User: The target is Dinitrogenase iron-molybdenum cofactor biosynthesis domain-containing protein, from Thermoprotei, and the binder is a nanobody. Residues are numbered sequentially along each chain.
Target: MSRYVRTLLPTYQPGGLKAKVYPHWRDSPTFTKVCLSKEGVRCVRSFKLASDELLVELIKREGVNYVIALSLSTRALELLTNLGVKVLTGKFSTVEEALRKFKEGKLFLLTLNKVRIGGLPLDP
Starting nanobody: EVQLVESGGGLVQAGDSLRLSCTASGRSLDTATVAWFRQAPGKEREFVSVIVDVLGRRDYADSVRGRFSISADSAKNTVYLQMNSLKPEDTAVYYCAVDPGIIGPDHPRPDAYDHWGQGTQVTVSS

The predicted pose of the binder on its target:
């Protein structure tokens, strides 16, 4: 079976590839999951969530590998890291742009004990 | 436990080709960032090439671009470095390195990688 990675992005409604990425992880009205491989996009799904508990459940159920976001709090980073999810950030507007930069290696990994090149400040 | 084993090094003449292999156990390489580095005597370890196979991403140091190519065989959990048109300047110990995640701009930095092989010697004579 073809291998792919599963990404999740906070998005404005209705979500999807053309949606704008929502600026803050915690307050996002929808989340867009995209499955990527070298052959391209393998899945696109959008979710409306009512609580943090449902978001954790979604991440586990959907097997999310990467979160791609413009900003998130230290607490959100801790939560995602503890779930085994890697958090990427950078400069982008839409899901498509963020994923292009992901494929091109232009996004920055955020870790709790290291700040990668570009060390974007973590914000509440 | 992740282990990486490089092979395929040797002594060759300038202009020859070699293919290096890096085989992993304990972790799948296809969703990881896998890189080749090299270290010549008295020099710092330098970036050679990187692959993120699941995304089809490949990149090369300028000194090897056009001569070297990196590829993967997921069925064998192996990454290859095809080295063509070898020069005496390519003489070095070549190391395979892996990180379980997808690395962005940090991929040329040795400290971005969790696991390293023991290296394989490539010697290119005039």
């Amino acid at each position: 079976m073809s291998r792919y990675v599963r990404t999740l992005l906070p998005t404005y409604q209705p979500g999807g590839l053309k949606a704008k990425v929502y600026p803050h992880w915690r307050d996002s009205p929808t989340f867009t999951k995209v499955c990527l491989s070298k052959e391209g996009v393998r899945c696109v799904r959008s979710f409306k969530l009512a609580s943090d508990e449902l978001l954790v459940e979604l991440i586990k159920r959907e097997g999310v590998n990467y979160v791609i976001a413009l900003s998130l709090s230290t607490r959100a980073l801790e939560l995602l890291t503890n779930l085994g999810v890697k958090v990427l950030t950078g400069k982008f507007s839409t899901v498509e742009e963020a994923l292009r930069k992901f494929k091109e290696g232009k996004l920055f990994l955020l870790t709790l004990n290291k700040v990668r090149i570009g060390g974007l400040p973590l914000d509440p | 436990e992740v282990q990486l084993v490089e092979s395929g090094g040797g002594l060759v003449q300038a202009g020859d080709s070699l293919r290096l292999s890096c085989t992993a156990s304990g972790r799948s390489l296809d969703t990881a960032t896998v890189a080749w580095f090299r270290q010549a005597p008295g020099k710092e370890r330098e970036f050679v090439s990187v692959i993120v196979d699941v995304l089809g991403r490949r990149d090369y140091a300028d000194s090897v671009r056009g001569r070297f190519s990196i590829s993967a065989d997921s069925a064998k959990n192996t990454v290859y470095l095809q080295m063509n048109s070898l020069k005496p300047e390519d003489t070095a110990v070549y190391y395979c390195a892996v990180d379980p995640g997808i690395i962005g701009p940090d991929h040329p930095r040795p400290d971005a990688y969790d696991h390293w092989g023991q290296g394989t010697q490539v010697t290119v004579s005039s």
Every structure and every binding effect discussed here is inferred by computation; none has been observed in an experiment. The first design makes two swaps, L55W in CDR2 and A112E in CDR3. What does L55W/A112E do?

Expert: It brings a large predicted loss, so the starting nanobody stays the current lead. There, the binder's L55 packs against the target's F102 and K103, while A112 only grazes the target's R116. With both swaps, the model no longer settles on a reliable placement, so no new contacts can be read. Tryptophan's bulk may not fit where leucine sat, but the pair doesn't show which swap is responsible.

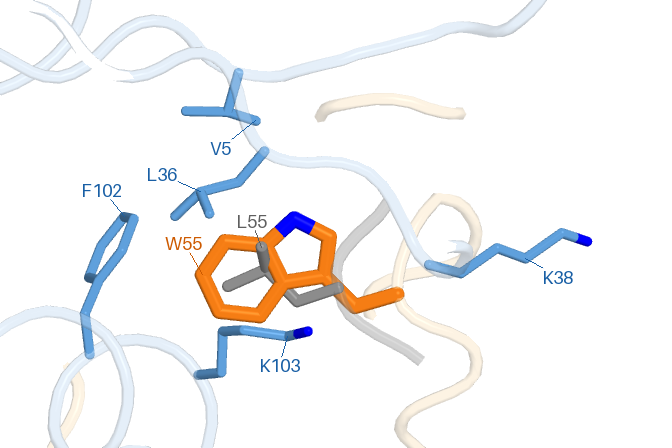
Close-up of L55W, with the old side chain in gray, the new one in orange and the target's V5, L36, K38, F102 and K103 in blue. Only one of the repeated predictions is pictured each time, with dashes for its possible hydrogen bonds; the text counts only contacts that most of the models share.

User: What about S28T/D106E, one swap in CDR1 and one in CDR3? Both keep the general character of the side chain.

Expert: This design shows a clear predicted gain and becomes the current lead. The binder's D106 lay against the target's R116; E106 instead uses its side chain to hydrogen-bond to the backbone of the target's L109. Glutamate's extra length plausibly helps it reach that partner. S28 had only brushed the target's R3, and T28 has no lasting contact. D30 also stops packing against R3, so the gain comes despite a small cost there. The two swaps aren't separated.

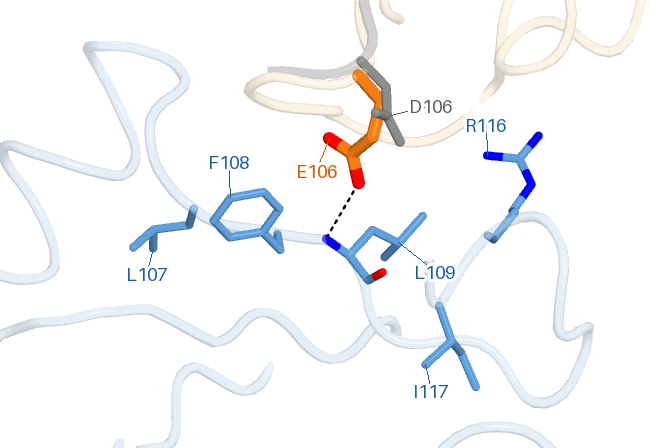
Close-up of D106E beside the target's L107, F108, L109, R116 and I117.

User: On that new lead, R109K in CDR3 exchanges one positive side chain for another. Does the exchange matter?

Expert: Yes, there is a predicted loss, and the current lead is kept. Neither R109 nor K109 holds a steady contact with the target in these two models, so the contacts don't explain the result. Keeping the positive charge is evidently not enough in the prediction.

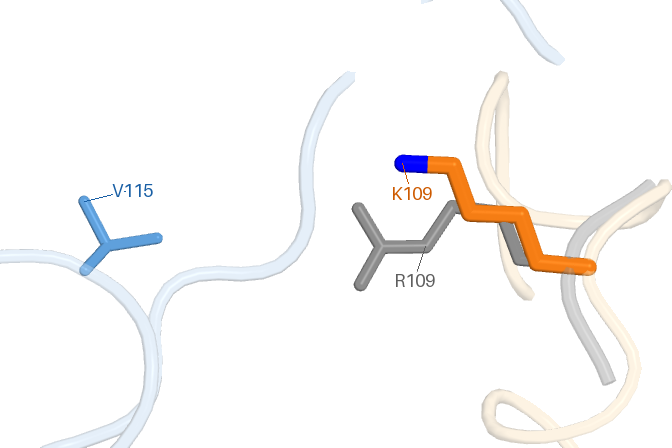
Close-up of R109K, with the target's V115 drawn.

User: R57F/P100D puts an aromatic ring in CDR2 and a negative charge in CDR3. How does it compare with the current lead?

Expert: A large predicted loss follows, and the lead is unchanged. The binder's R57 packs against the target's E104 and G105, and P100 skims Y66 and K86. The double variant has no dependable modelled placement, so its contacts can't be compared. R57F does remove a positive charge beside the target's negative E104, a plausible cost, but P100D could also contribute.

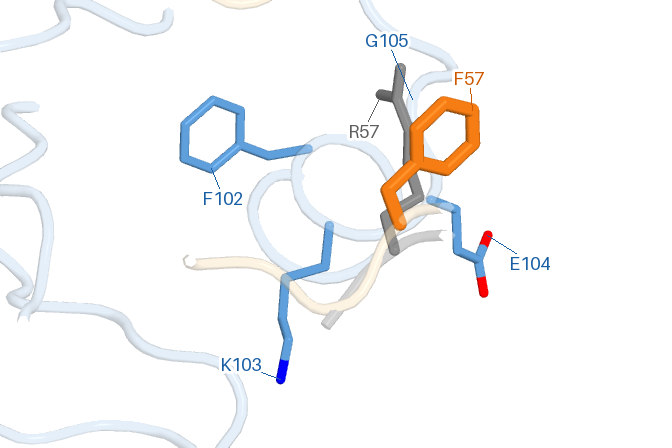
Close-up of R57F near the target's F102, K103, E104 and G105.

User: D99N, in CDR3, removes a negative charge near the target's R116. What happens with that single swap?

Expert: There is a clear predicted gain, and D99N is carried forward in the current lead. The local contacts don't account for it: D99 only skimmed R116, and N99 has no steady contact at all. The visible improvements are elsewhere on the binder. D30 packs against the target's R3 again, and the side chain of R57 now hydrogen-bonds to the backbone of the target's F102 and K103.

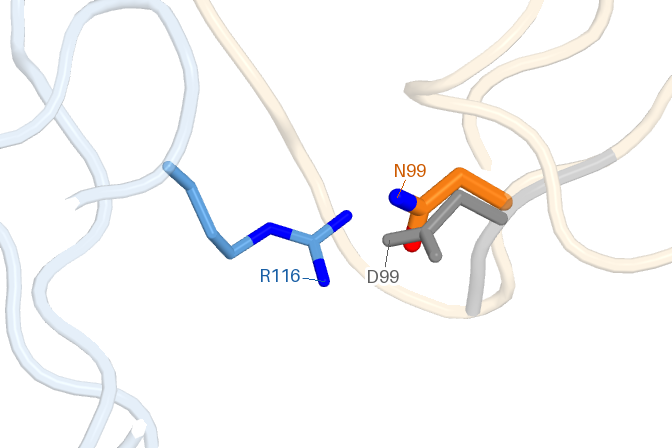
Close-up of D99N, with the target's R116 drawn.

User: G56M/I103V adds a long side chain in CDR2 and trims one in CDR3. Where does that lead?

Expert: To a large predicted loss, so neither swap is kept. M56 does pack against the target's K38, which G56 merely grazed, but the whole binding pose shifts. V103 touches the target's G105 lightly instead of L109. V54 picks up S37 but leaves R3, D30 also stops packing on R3, and R57 loses its hydrogen bond to the backbone of F102. Bulk in place of glycine may drive the shift, though I103V is not ruled out.

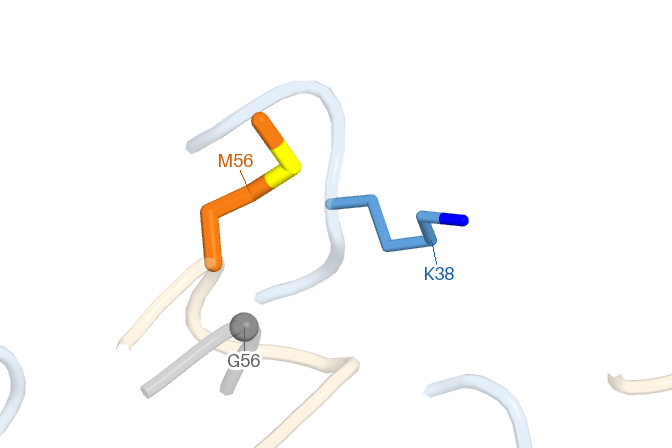
Close-up of G56M beside the target's K38.

User: D53E/G101A makes two small additions: a longer acid in CDR2 and a methyl group in CDR3. Is the current lead affected?

Expert: It is replaced: this pair gives a clear predicted gain. E53 keeps the salt bridge that D53 made with the target's K38, so the negative charge still has its positive partner. G101 had only touched the target's Y66 and K86 in passing, whereas A101 packs against K86. The added methyl offers more surface for that contact, a likely contribution, but the swaps were made together and can't be ranked.

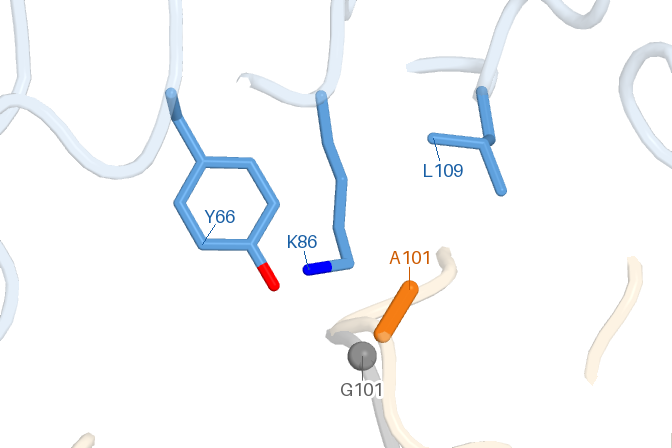
Close-up of G101A near the target's Y66, K86 and L109.

User: With those swaps in place, G104A/E106Q changes two neighbouring parts of CDR3. Glutamine is about the size of glutamate but uncharged. What is the effect?

Expert: A large predicted loss; the current lead stands. A104 touches the target's G105 and L107 as lightly as G104 did. The larger change is at 106: E106 packs against the target's F108 and G119 and hydrogen-bonds to the backbone of L109, while Q106 bonds to the backbone of G105 instead. Nearby, the binder's I103 loses L109 and P105 loses K106. This pair alone can't say which swap sets that off.

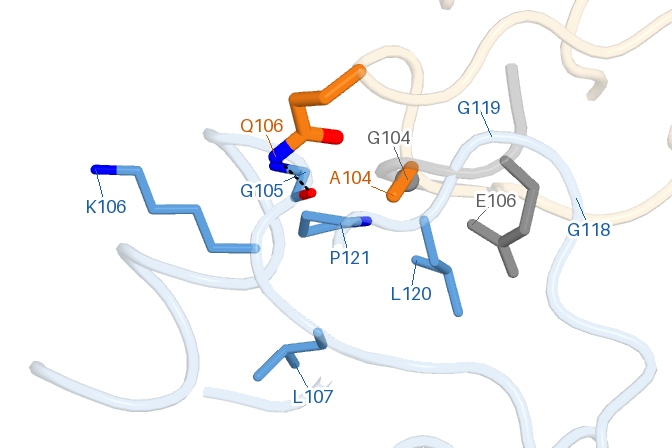
G104A and E106Q, with the old binder laid onto the new pose and the target's G105, K106, L107, G118, G119, L120 and P121 drawn.

User: Then take position 104 alone: G104T on the current lead?

Expert: Again a large predicted loss, this time from a single swap. T104 packs against the target's G105, more contact than glycine made, yet its neighbours suffer. I103 no longer packs on the target's L109, P105 leaves K106, and E106 loses its hydrogen bond to the backbone of L109. The likely reason is size: a side chain at 104 seems to cost more around it than it earns.

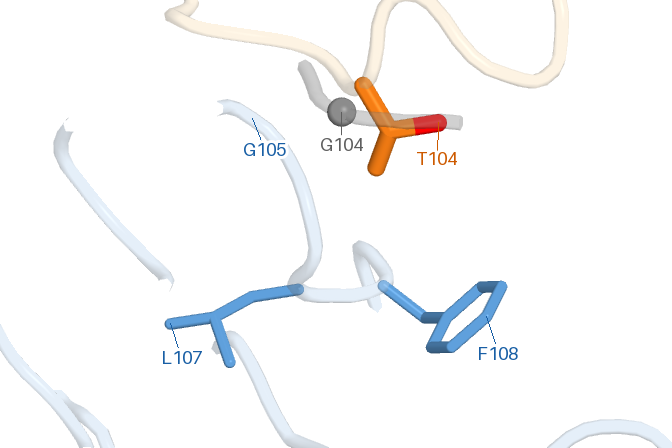
Close-up of G104T with the target's G105, L107 and F108.

User: V54T/P105Q brings polar groups into CDR2 and CDR3. Do they pay off?

Expert: No, there is a predicted loss, and the current lead is retained. T54 keeps its backbone-to-backbone hydrogen bond with the target's K38 and still packs on Y4 and V5, but not on R3. Q105 gains hydrogen bonds to the target's G105, K106 and L107 and keeps K106, but gives up F108. The binder's I103 also loses L109. Lost nonpolar contact may outweigh the new hydrogen bonds.

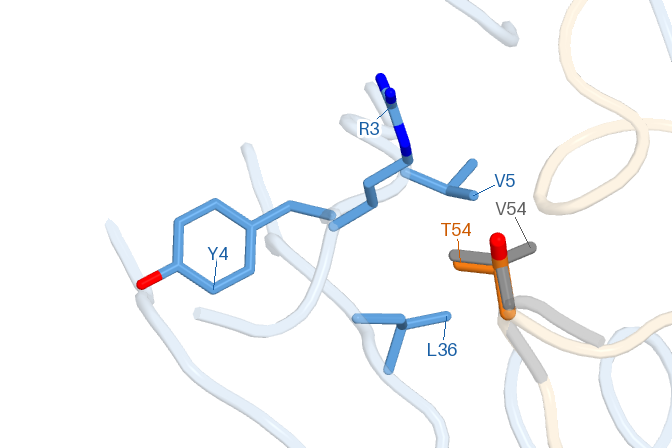
Close-up of V54T around the target's R3, Y4, V5 and L36.

User: And G104D/P105E, which puts two acids side by side in CDR3, facing a stretch that includes the target's K106?

Expert: The result is a large predicted loss, with no change of lead. D104 packs against the target's G105 and L107, but E105 only skims G105, K106 and L107, where P105 had packed against K106 and F108. I103 loses L109 once more. The nearby lysine doesn't rescue the design, perhaps because proline's nonpolar contact with F108 is gone. As with G104T, filling position 104 goes with a large loss.

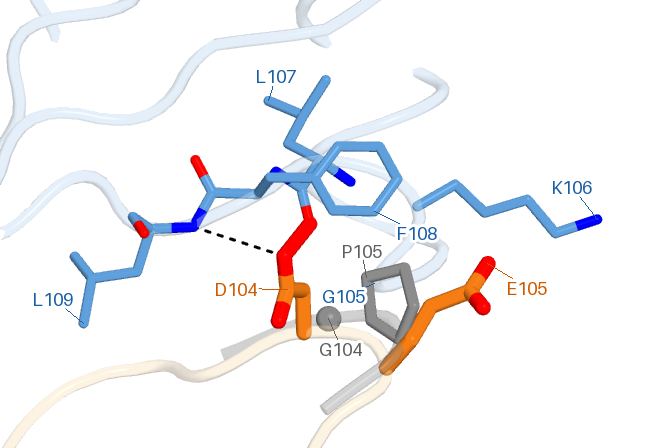
Close-up of G104D and P105E against the target's G105, K106, L107, F108 and L109.

User: V54M/I102M keeps both positions nonpolar, with longer, more flexible side chains. How does that fare?

Expert: It yields a predicted loss, so V54 and I102 remain. M102 reproduces the contacts of I102: a hydrogen bond from its own backbone to the target's Y66, and packing on Y66 and F102. M54 keeps the backbone hydrogen bond with K38 and the packing on R3 and Y4, but loses V5. D30 also stops packing on R3. Methionine's different shape may suit position 54 less well, though the swaps aren't isolated.

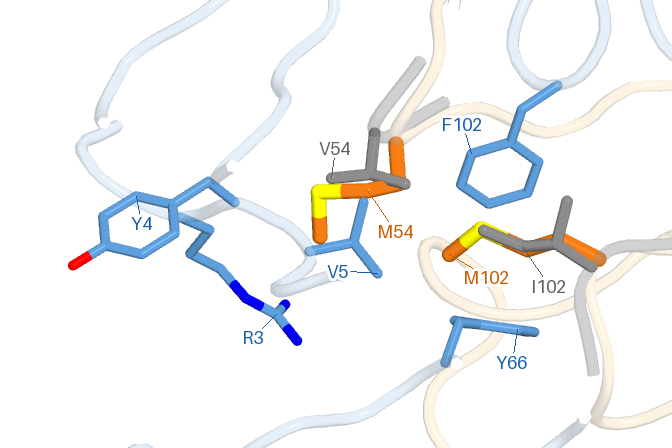
Close-up of V54M and I102M near the target's R3, Y4, V5, Y66 and F102.

User: P100A trims a CDR3 proline to a methyl group. Does the current lead notice?

Expert: Hardly: the prediction is essentially unchanged, and P100 is kept. Both P100 and A100 only brush the target's Y66. With so little contact before or after, a neutral result is unsurprising.

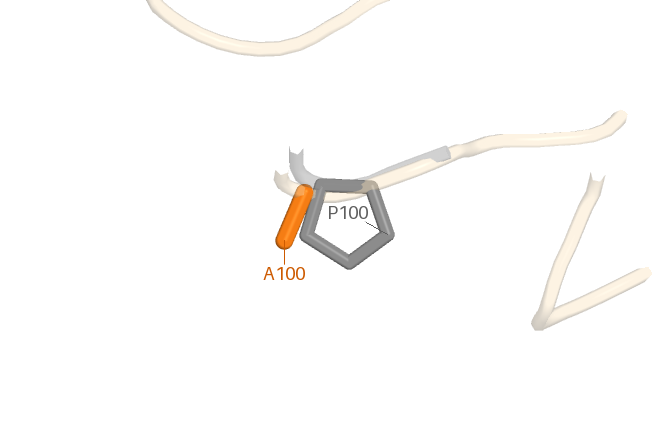
Close-up of P100A, where no target residue is near enough to be drawn.

User: D30T/Y113L removes a CDR1 acid and a CDR3 aromatic. What is the outcome?

Expert: A large predicted loss, and the current lead holds. D30 packs against the target's R3 and forms a salt bridge with it; uncharged T30 cannot, and has no steady contact. Y113 doesn't hold the target before the swap, nor does L113 after it. Even so, I103 loses L109, and P105 loses both K106 and F108. Losing the charge pair is a plausible cause, but Y113L is mixed in.

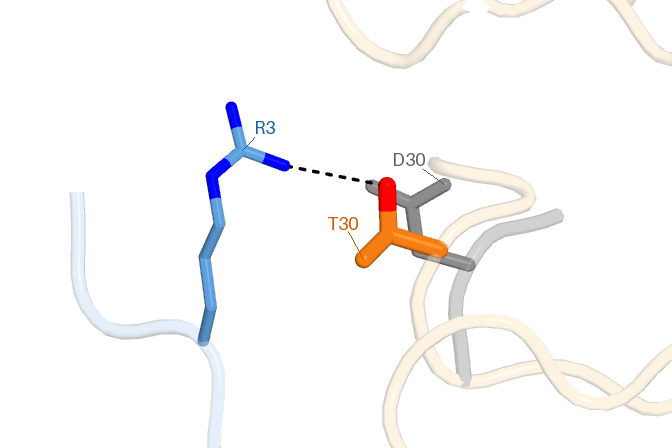
Close-up of D30T with the target's R3.

User: Can position 113 be judged alone, with Y113R?

Expert: Yes, and this swap too gives a large predicted loss. The model finds no trustworthy placement for the variant. Since Y113 makes no steady contact with the target, the contacts don't explain why; its role may lie within the nanobody itself.

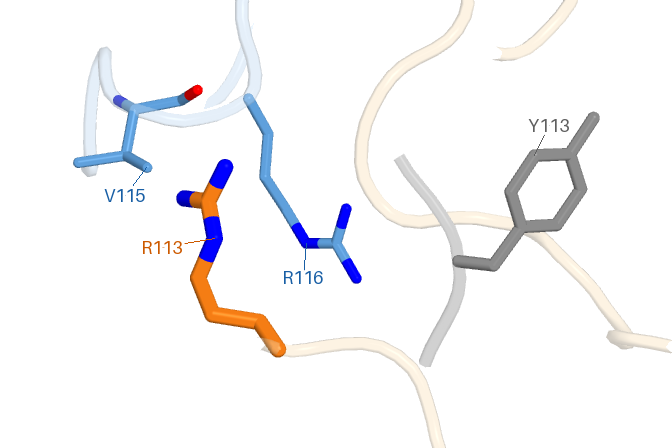
Y113R laid onto the earlier design's pose, with the target's V115 and R116 drawn.

User: P105A/R109E shrinks one CDR3 residue and reverses the charge of another. What follows?

Expert: A large predicted loss, leaving the lead as it was. A105 only skims the target's E104 and G105, whereas P105 packs on K106 and F108. In the current lead, R109 packs against the target's G119 and its side chain hydrogen-bonds to that residue's backbone; E109 does neither. R57 also loses E104 and G105, and I103 loses L109. Both swaps remove contacts, so the blame can't be divided.

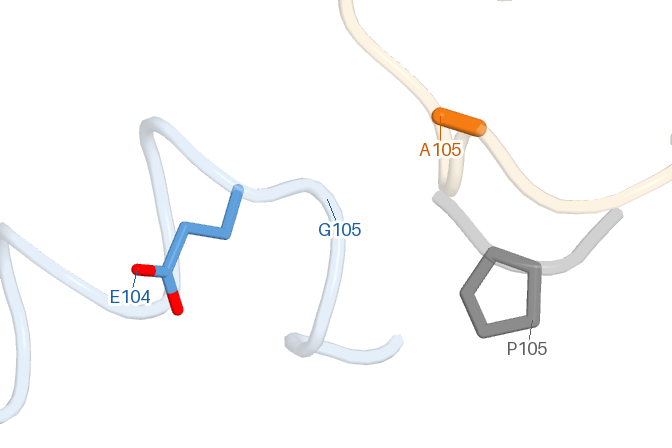
P105A, with the old binder laid onto the new pose beside the target's E104 and G105.

User: T28Q/L55E lengthens a CDR1 side chain and puts an acid in CDR2. Does the lead change?

Expert: It doesn't; this is a large predicted loss. T28 only grazes the target's R3, while L55 packs on F102 and K103. The double variant has no reliable modelled pose. Placing a charge where leucine meets the aromatic F102 is a plausible cause, but T28Q is not excluded.

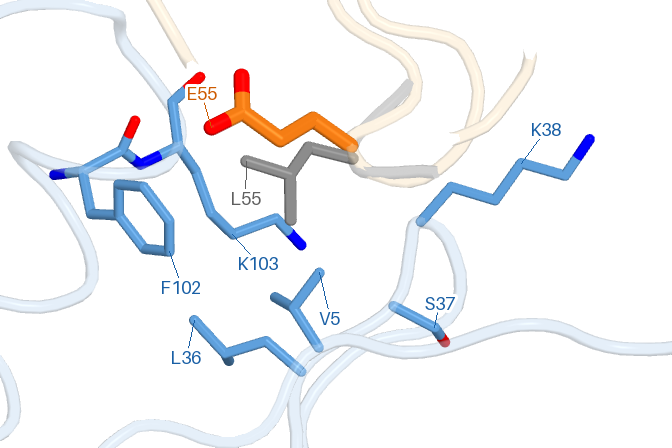
L55E laid onto the earlier design's pose, with the target's V5, L36, S37, K38, F102 and K103 drawn.

User: What does I102G do, stripping the side chain from that CDR3 position?

Expert: It causes a large predicted loss on its own, and the lead keeps I102. That isoleucine packs against the target's Y66 and F102, and its backbone hydrogen-bonds to Y66. With G102, no credible pose emerges. The missing nonpolar side chain is the likely reason, since glycine has nothing to set against those two rings.

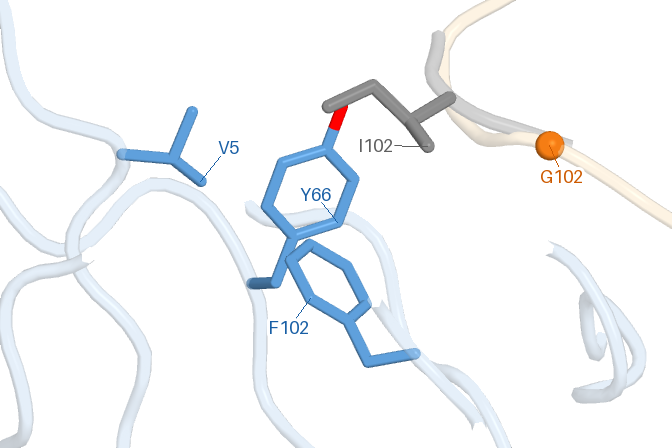
Close-up of I102G near the target's V5, Y66 and F102.

User: Which design is best overall, then?

Expert: The current lead after D53E/G101A. It carries S28T, D53E, D99N, G101A and D106E, and shows a large predicted gain over the starting nanobody.
Final nanobody: EVQLVESGGGLVQAGDSLRLSCTASGRTLDTATVAWFRQAPGKEREFVSVIVEVLGRRDYADSVRGRFSISADSAKNTVYLQMNSLKPEDTAVYYCAVNPAIIGPEHPRPDAYDHWGQGTQVTVSS

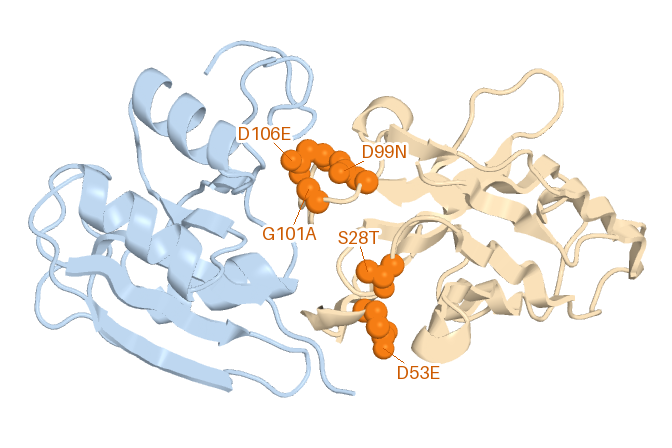
The whole final complex, with the target in pale blue, the nanobody in pale orange and the side chains that differ from the start as orange spheres.

User: What does this target want from a binder?

Expert: The predictions favor a nonpolar centre flanked by well-placed charges. On the binder, I102 should stay nonpolar and substantial against the target's Y66 and F102: glycine fails alone, while methionine keeps the contacts in a pair that still loses. L55 meets F102 and K103, and both pairs that replace it, with tryptophan or glutamate, lose heavily. V54 seems best left as valine, though its threonine and methionine versions each came with a second swap.

For charge, the predictions favor an acid at 30 for the target's R3 and one at 53 for K38, where aspartate and glutamate both make the salt bridge. R57 suits the target's E104 and nearby backbone. E106 reaches the backbone of L109, and R109 that of G119; even lysine at 109 brings a loss. The evidence at 30, 57 and 106 comes from paired swaps, so it is suggestive.

In CDR3, keep 104 as glycine: alanine, threonine and aspartate all go with large losses, and threonine does so alone. Proline at 105 is favored over glutamine, glutamate or alanine, though each was tested in company. A101 fits beside K86, asparagine is favored at 99, and P100 tolerates alanine. Avoid bulk at G56, with the caution that it was tested only alongside I103V, and leave Y113 alone despite its lack of steady target contact. More contact at one residue is no guarantee: M56 and T104 both gain some while the design as a whole loses.